# Shaping a minibinder for a bacterial DUF306 protein

The target is a bacterial DUF306 domain-containing protein.

Target sequence: MKKFGVALASLAFFVGCASHNGADKMEGEVMKTLSLEGQNLKIEKIVISGKSFNPENMEENPNISFDKDKFYGFAGCNRFFGNYEKKDMNIQIDGAASTQMLCHPQSVMEFESAFLMNFKGNFKIINEDGKIILEGNAAKIYLK

Starting binder sequence: DDYIEMEQYMKVVKDKDGDTVIIAIAFFKKKDGTYDVRLYILYKGKLNIYDFVATEEEKEKIIKLLQ

Co-folded model of the target and the binder:
């Protein structure tokens, strides 16, 4: 009965020390959750089936904004936009349309293609230390 | 076609009921100085796309209207 399985609750975890989790750090005592709507979020990284794509060599960082039922942003070369629905901590992405420019270097187009091709379907919204992660079946999208 | 210049713009506005209208446009400059233009309008779940050709002057007028 005294298994640390309960510690789960832990329990363990809750911890206690002044310096743990937010309590452990002077700057970390108040962690704010980013809202999905009403702000312009940078697309920091995407992971597709275990492969990471990072935005590099770009004058404008890829970014996305969400309105109540639409999203829009910049994917590295092109502007993109589409419909979505949000229910609780899940979103359903209706796929993205984009402008169809070509840019250099090729790595910009590789990032954009990986993002736009995989930004569809259901994603769970995960808030973590002032960042948002959209977690789908095969794709994770890291927003901040 | 081989385009010598490409520009894009996007504007997000709201209608009287608060529904978002997304307007995006891309201009692809051809060697003769005219532009192939693609206009996107996403509104109330429907995406409409319009293709046309514009002169430099017409492109500049369209861009001013989007500002």
């Amino acid at each position: 009965m005294k298994k640390f399985g309960v510690a789960l609750a832990s329990l363990a975890f809750f911890v206690g020390c002044a310096s743990h989790n937010g309590a452990d750090k002077m700057e970390g005592e108040v962690m704010k959750t980013l809202s999905l709507e009403g702000q312009n979020l940078k697309i920091e990284k995407i992971v597709i089936s275990g492969k990471s794509f990072n935005p590099e060599n770009m004058e404008e960082n890829p970014n996305i904004s969400f309105d109540k039922d639409k999203f829009y942003g910049f994917a590295g070369c092109n502007r993109f936009f589409g419909n979505y629905e949000k229910k609780d901590m899940n979103i359903q992405i209706d796929g993205a349309a984009s402008t169809q420019m070509l840019c250099h270097p090729q790595s910009v187009m590789e990032f954009e293609s990986a993002f736009l091709m995989n930004f569809k379907g259901n994603f769970k919204i995960i808030n973590e230390d002032g960042k948002i992660i959209l977690e789908g079946n095969a794709a994770k999208i890291y927003l901040k | 076609d081989d385009y010598i210049e490409m520009e894009q713009y996007m504007k997000v506005v709201k209608d009287k009921d608060g529904d978002t209208v997304i307007i995006a446009i891309a201009f692809f400059k051809k060697k003769d100085g005219t532009y192939d233009v693609r206009l996107y309008i996403l509104y109330k779940g429907k995406l409409n796309i319009y293709d046309f050709v514009a002169t430099e002057e017409e492109k500049e007028k369209i861009i001013k209207l989007l500002q």

All structures and binding outcomes here come from computed models of the complex, not from measurements.

## The binder's first strand and its surroundings

What happens when the starting binder, the first baseline, takes Q to W at position 8 and M to Y at position 10?

It comes out far behind in the prediction. Originally, binder Q8 hydrogen-bonds to target T99 and the backbone of C77 and R79, while binder M10 rests against target Y72, G73 and R79. The variant cannot be placed reliably, so crowding by the two rings on strand 1 is only a possible explanation.

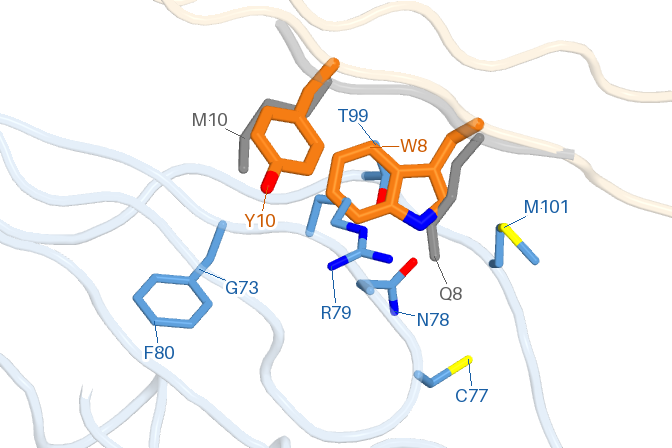
Q to W at position 8 and M to Y at position 10 are overlaid on the earlier pose, with old side chains gray, new ones orange and target residues, including R79 and T99, blue. Here and below, any dashes link polar atoms that lie close in one sampled model; the discussion ignores those that don't recur across predictions.

How does the binder fare with V to F at position 13 and G to D at position 18?

This pair comes out ahead in the prediction and becomes the baseline. Position 13, on strand 1, has no lasting target contact in either form, and position 18, on strand 2, only grazes target K68 before and after. The contacts do not explain the gain.

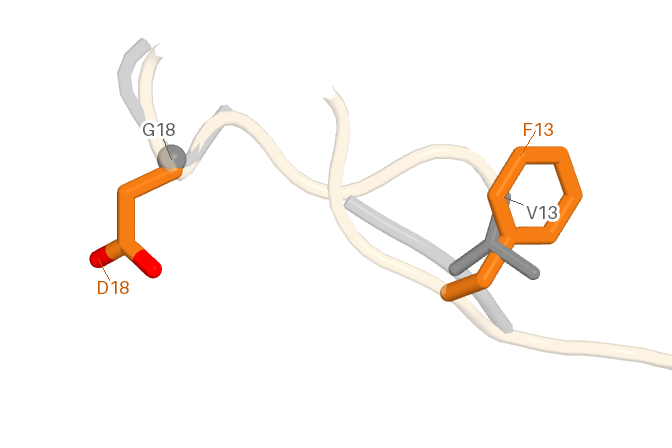
V to F at position 13 and G to D at position 18, with no target residue close enough to draw.

What follows from M to I at position 6 and E to M at position 7, both on strand 1?

The prediction puts this step far behind. Binder I6 still meets target M101, but position 7 loses its faint touch there and the binder shifts. Binder A26, F28 and Y40 lose contacts with target T99, Q100 and S98 respectively, suggesting a disturbance along that whole loop.

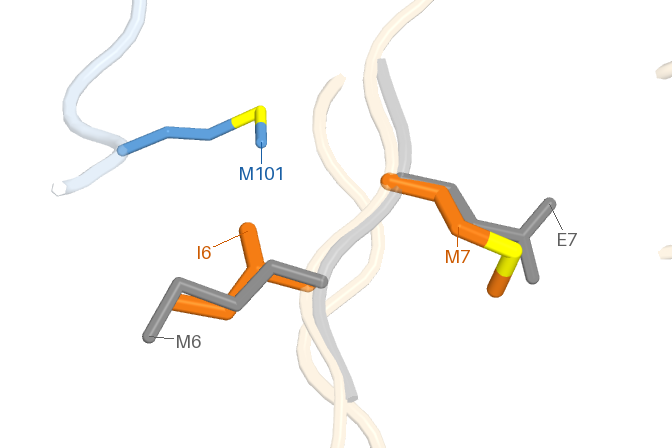
M to I at position 6 and E to M at position 7 near target M101, with the old binder overlaid on the new pose.

What about V to I at position 12 with L to A at position 47?

The variant lands far behind in the prediction, with no dependable binding arrangement. In the baseline, binder V12 sits against target Y72, and binder L47, on strand 4, brushes target F81 and A97. Without new contacts to compare, the cause stays open.

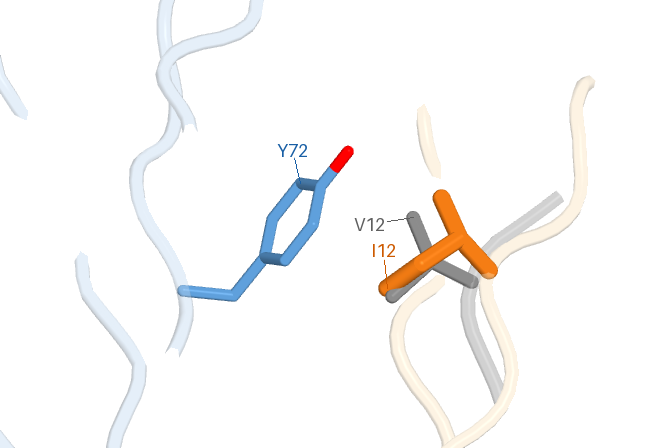
V to I at position 12 beside target Y72.

Where do M to Y at position 6 and K to W at position 44 leave the design?

They leave it behind the baseline in the prediction. Binder Y6 lies against target M101 as methionine does, and binder W44, in a loop, only skims target K70 as lysine does. The rings find no new partners, and the contacts offer no clear reason for the drop.

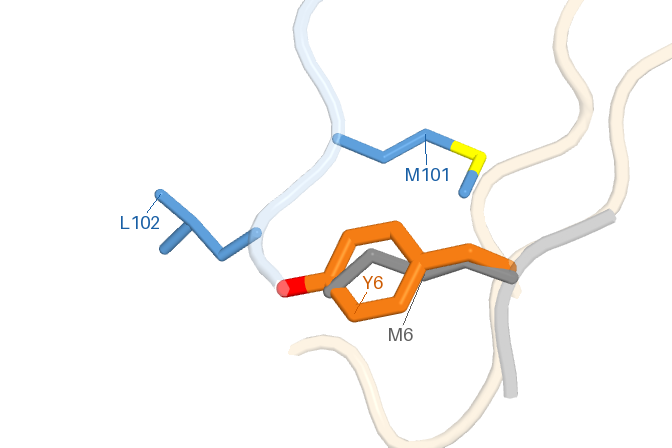
M to Y at position 6 near target M101 and L102.

How do M to Q at position 6 and R to K at position 38 compare with the baseline?

They come out ahead in the prediction, and both carry forward. Binder Q6 keeps the contact with target M101 and adds a hydrogen bond to the backbone of L102, while position 38, on strand 3, stays at the fringe of target Q100. An amide can pair with exposed backbone far better than methionine, a plausible benefit, although neither mutation is tested alone.

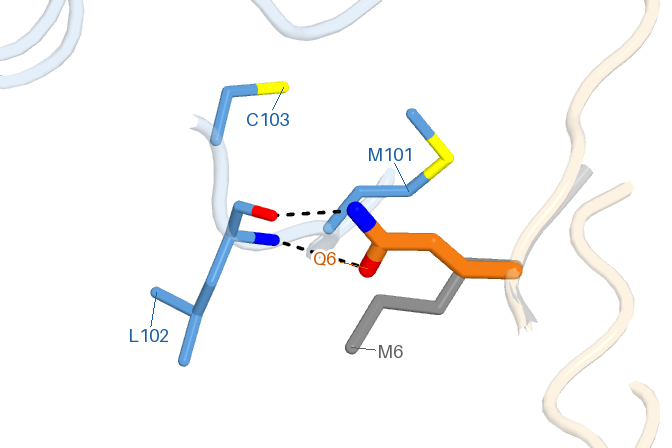
M to Q at position 6 alongside target M101, L102 and C103.

## The target's strands and adjoining loops

What is the effect of E to L at position 7 and L to I at position 42?

The design falls far behind in the prediction. Position 7 remains marginal to target M101. On strand 3, binder I42 keeps target K70 and F81 but loses G82, and binder T20 loses its backbone hydrogen bond to target K70. Branching nearer the backbone may fit this patch less well.

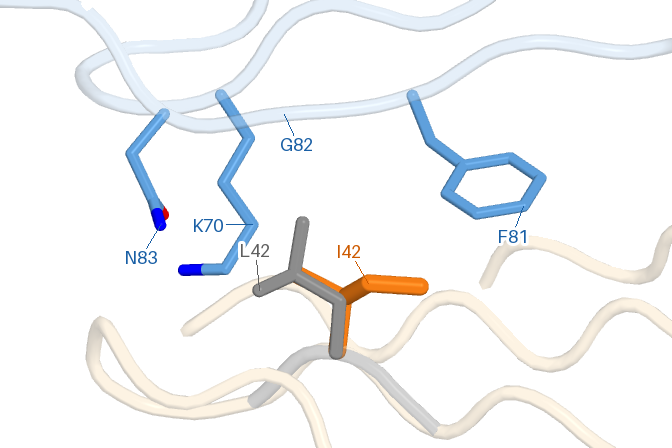
L to I at position 42 among target K70, F81, G82 and N83.

How does strand 2 respond to I to V at position 22 and A to Y at position 26?

This variant comes out far behind in the prediction. Binder I22 spans target K70, Y72 and F81, whereas the shorter valine reaches only F81. Binder Y26 meets target Q100 as well as T99, but binder Q8 and M10 lose target N78 and G73 respectively. The added contact apparently cannot offset the losses.

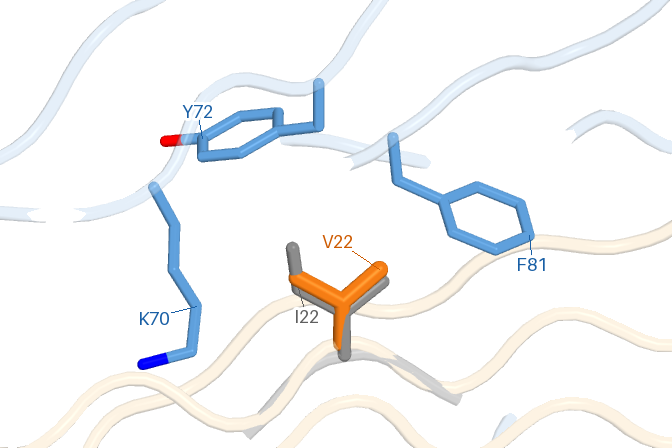
I to V at position 22 near target K70, Y72 and F81, with the old binder overlaid on the new pose.

What comes of Q to T at position 8 and Y to H at position 40?

In the prediction, the pair trails far behind. Binder T8 touches target T99 and M101 but makes none of glutamine's hydrogen bonds. On strand 3, binder H40 retains target F81 and T99 but lacks tyrosine's bond to the S98 backbone. Both replacements are polar, yet probably too short to reach the same partners.

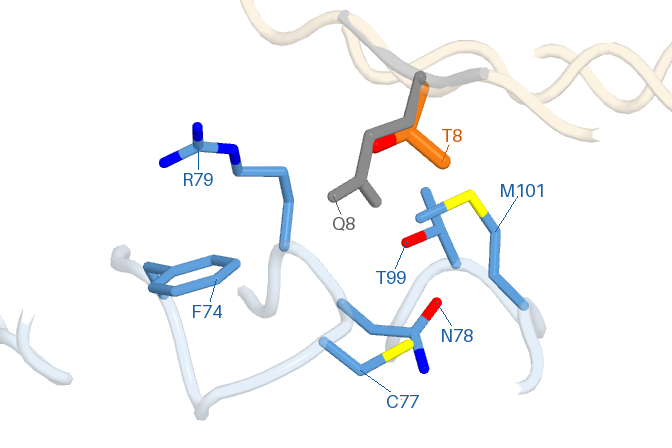
Q to T at position 8 with target C77, R79, T99 and M101.

Suppose the mutations are Q to R at position 6 and D to E at position 18: what results?

The step comes out behind in the prediction. Binder R6 lies against target M101 and L102, but bonds to the backbone of Q100 instead of L102. Position 18 still only grazes target K68, and the salt bridge from binder K14 to target D67 disappears. Either altered polar contact could matter.

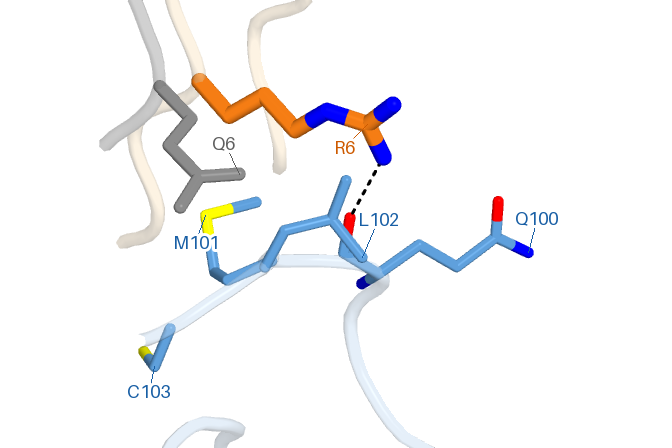
Q to R at position 6 beside target Q100 through C103.

How does Q to W at position 8 fare alongside F to P at position 28?

It ends up far behind in the prediction, and the binder moves. Binder W8 gains contact with target F74 and bonds to the C77 backbone, but the bonds to R79 and T99 are gone. On strand 2, binder P28 gives up phenylalanine's contacts with target Q100 and M101. Proline, lacking a backbone NH, may also unsettle the strand.

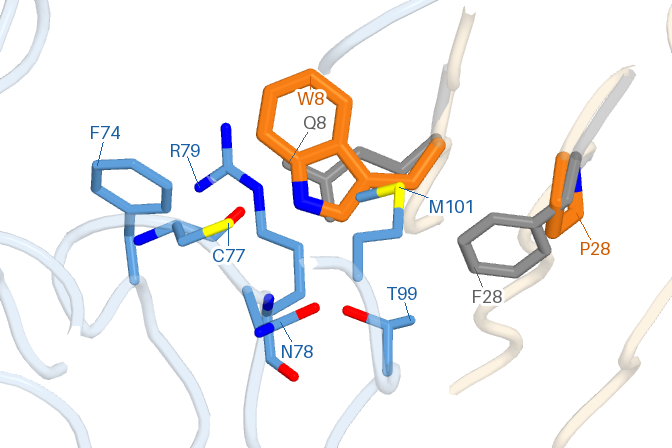
Q to W at position 8 and F to P at position 28 near target F74, C77 and M101, with the old binder overlaid on the new pose.

And what if Q to R at position 6 comes with K to N at position 30?

The prediction places this pairing behind. Binder R6 again trades the target L102 backbone bond for one to Q100, and binder A26 loses target T99. Position 30, on strand 2, makes no lasting contact either way. Two setbacks sharing arginine suggest that it suits this loop less well than glutamine.

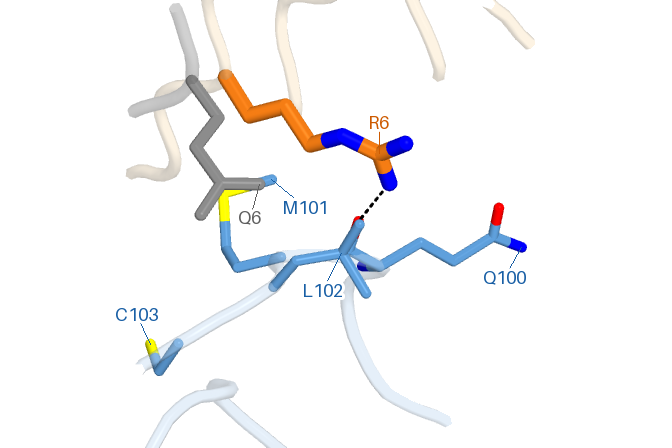
Q to R at position 6 with target Q100, M101, L102 and C103.

What do F to M at position 28 and L to F at position 42 bring?

The design comes out behind in the prediction. Binder M28 loses target M101 and only brushes Q100. Binder F42 keeps leucine's partners and adds target N83, but binder T20 and I22 each lose an interaction with target K70. Gains elsewhere, including a salt bridge from binder D18 to target K68, seem insufficient to compensate.

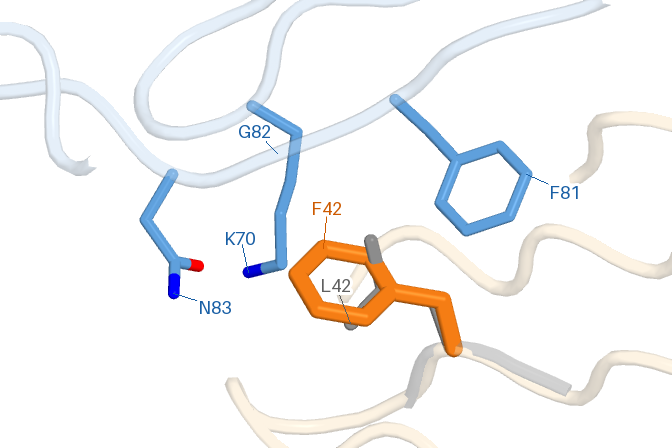
L to F at position 42 near target K70, F81 and N83, with the old binder overlaid on the new pose.

Where does the binder stand after Q to N at position 6 and E to R at position 7?

It stands behind the baseline in the prediction. Binder N6 keeps target M101 but loses the L102 backbone bond, while position 7 still hardly meets M101. Asparagine carries the same amide on a chain one carbon shorter, so reach is a likely issue.

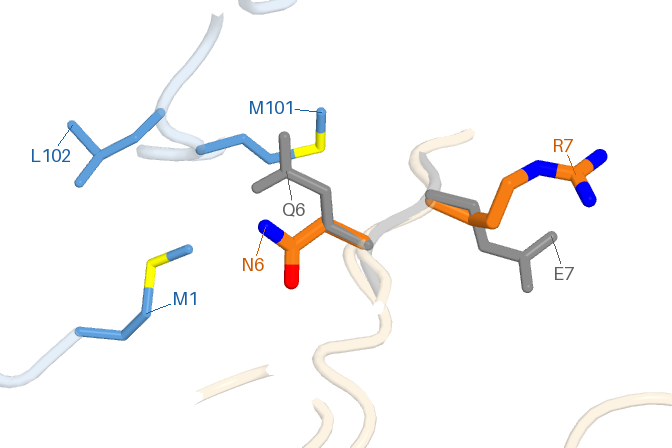
Q to N at position 6 and E to R at position 7 near target M1, M101 and L102, with the old binder overlaid on the new pose.

What happens with M to H at position 10 and V to I at position 12?

These mutations fall behind in the prediction. Binder H10 retains target R79 but loses Y72 and G73, a surface that flexible methionine may follow more easily. Binder I12 meets target Y72 as valine does. Since isoleucine permits a defined complex here, the earlier loss of one may have involved alanine at position 47.

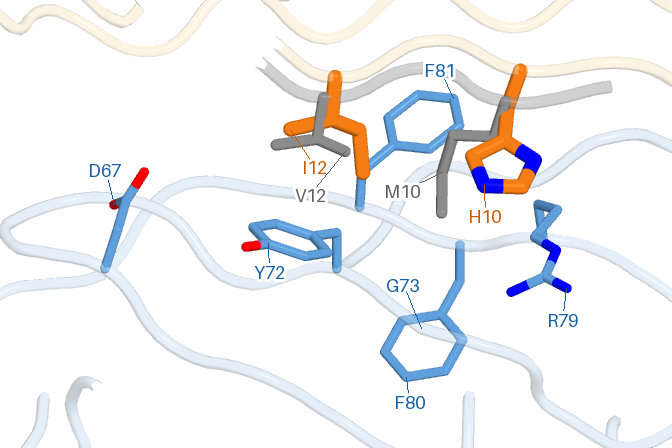
M to H at position 10 and V to I at position 12 beside target Y72, G73 and R79.

How do E to Q at position 7 and I to V at position 25 turn out?

They come out ahead in the prediction and join the baseline. Before and after, position 7 only grazes target M101, and position 25, on strand 2, only grazes target T99. Elsewhere, binder F13 now nestles against target F14, V15 and A18, and binder D19 is no longer near the like-charged target D69. Extra nonpolar contact and less repulsion could help, though how the mutations produce them is unclear.

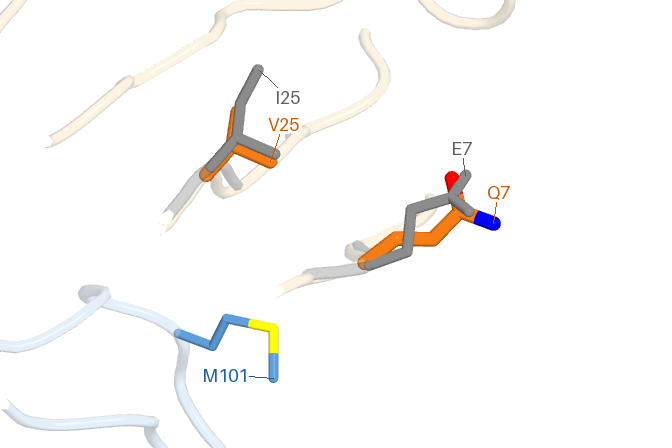
E to Q at position 7 and I to V at position 25 with target M101, the old binder overlaid on the new pose.

## The target's N-terminal helix and its loops

What results from D to N at position 19 and F to Y at position 52?

The variant drops far behind in the prediction. Neutral N19, on binder strand 2, loses aspartate's salt bridge to target K68. On strand 4, binder Y52 keeps target F4 but loses K3 and A7, perhaps because its hydroxyl suits this largely nonpolar patch poorly. The two effects cannot be separated.

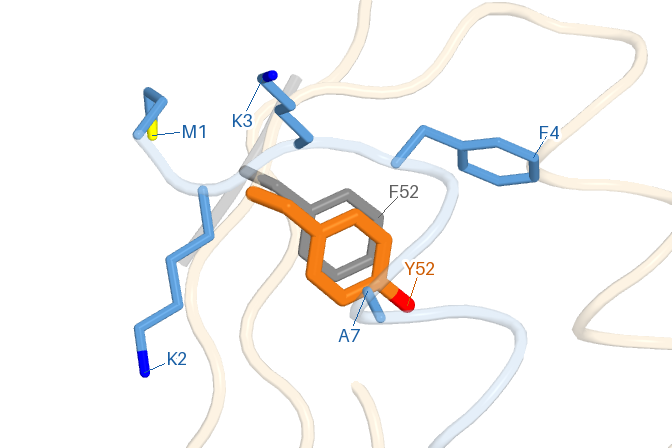
F to Y at position 52 near target K3, F4 and A7.

How does strand 3 take Y to L at position 40 and Y to E at position 43?

The design comes out behind in the prediction, with the binder repositioned. Binder L40 keeps target F81 but loses T99 and, having no hydroxyl, the S98 backbone bond. Binder E43 loses tyrosine's contact with target F14, and binder F13 parts from target F14 and V15. A carboxylate is probably a poor neighbour for this hydrophobic helix.

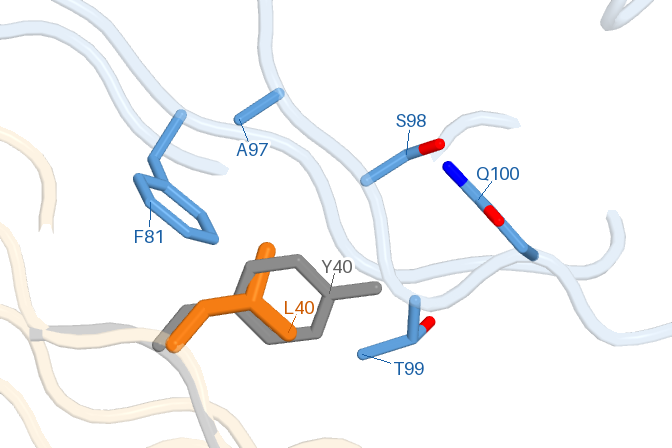
Y to L at position 40 with target F81, S98 and T99.

## The whole interface

The best design comes out far ahead of the start in the prediction. It carries M to Q at position 6, E to Q at position 7, V to F at position 13, G to D at position 18, I to V at position 25 and R to K at position 38.

Final binder sequence: DDYIEQQQYMKVFKDKDDDTVIIAVAFFKKKDGTYDVKLYILYKGKLNIYDFVATEEEKEKIIKLLQ

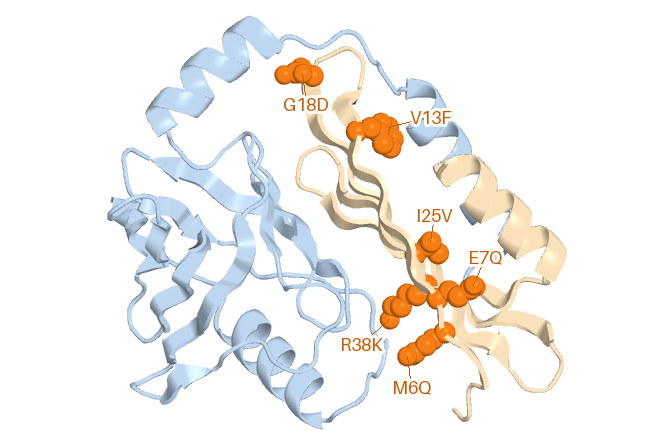
The final complex has the target in pale blue, the binder in pale orange and side chains that differ from the start as orange spheres.

Because mutations come in pairs, preferences at single positions are inferences. Toward the target's backbone, the predictions favor polar side chains with enough reach: binder Q6 for target L102, Q8 for target C77 and R79, and Y40 for target S98. They also favor an acidic binder D19 opposite target K68.

On the target's strands, they favor nonpolar, nonaromatic binder residues M10, V12, I22 and L42 around target Y72 and F81. Small A26 and aromatic F28 on the binder cover target T99 to M101. Along the target's helix, binder rings F13 and Y43 meet target F14, and binder F52 meets target F4 and A7.

The predictions argue against shortening binder positions 6, 8, 22 and 40, or placing arginine at 6, tryptophan at 8 or histidine at 10. They likewise disfavor replacing binder F28 or L42, neutralizing D19, and adding polarity where the binder faces the target's hydrophobic helix.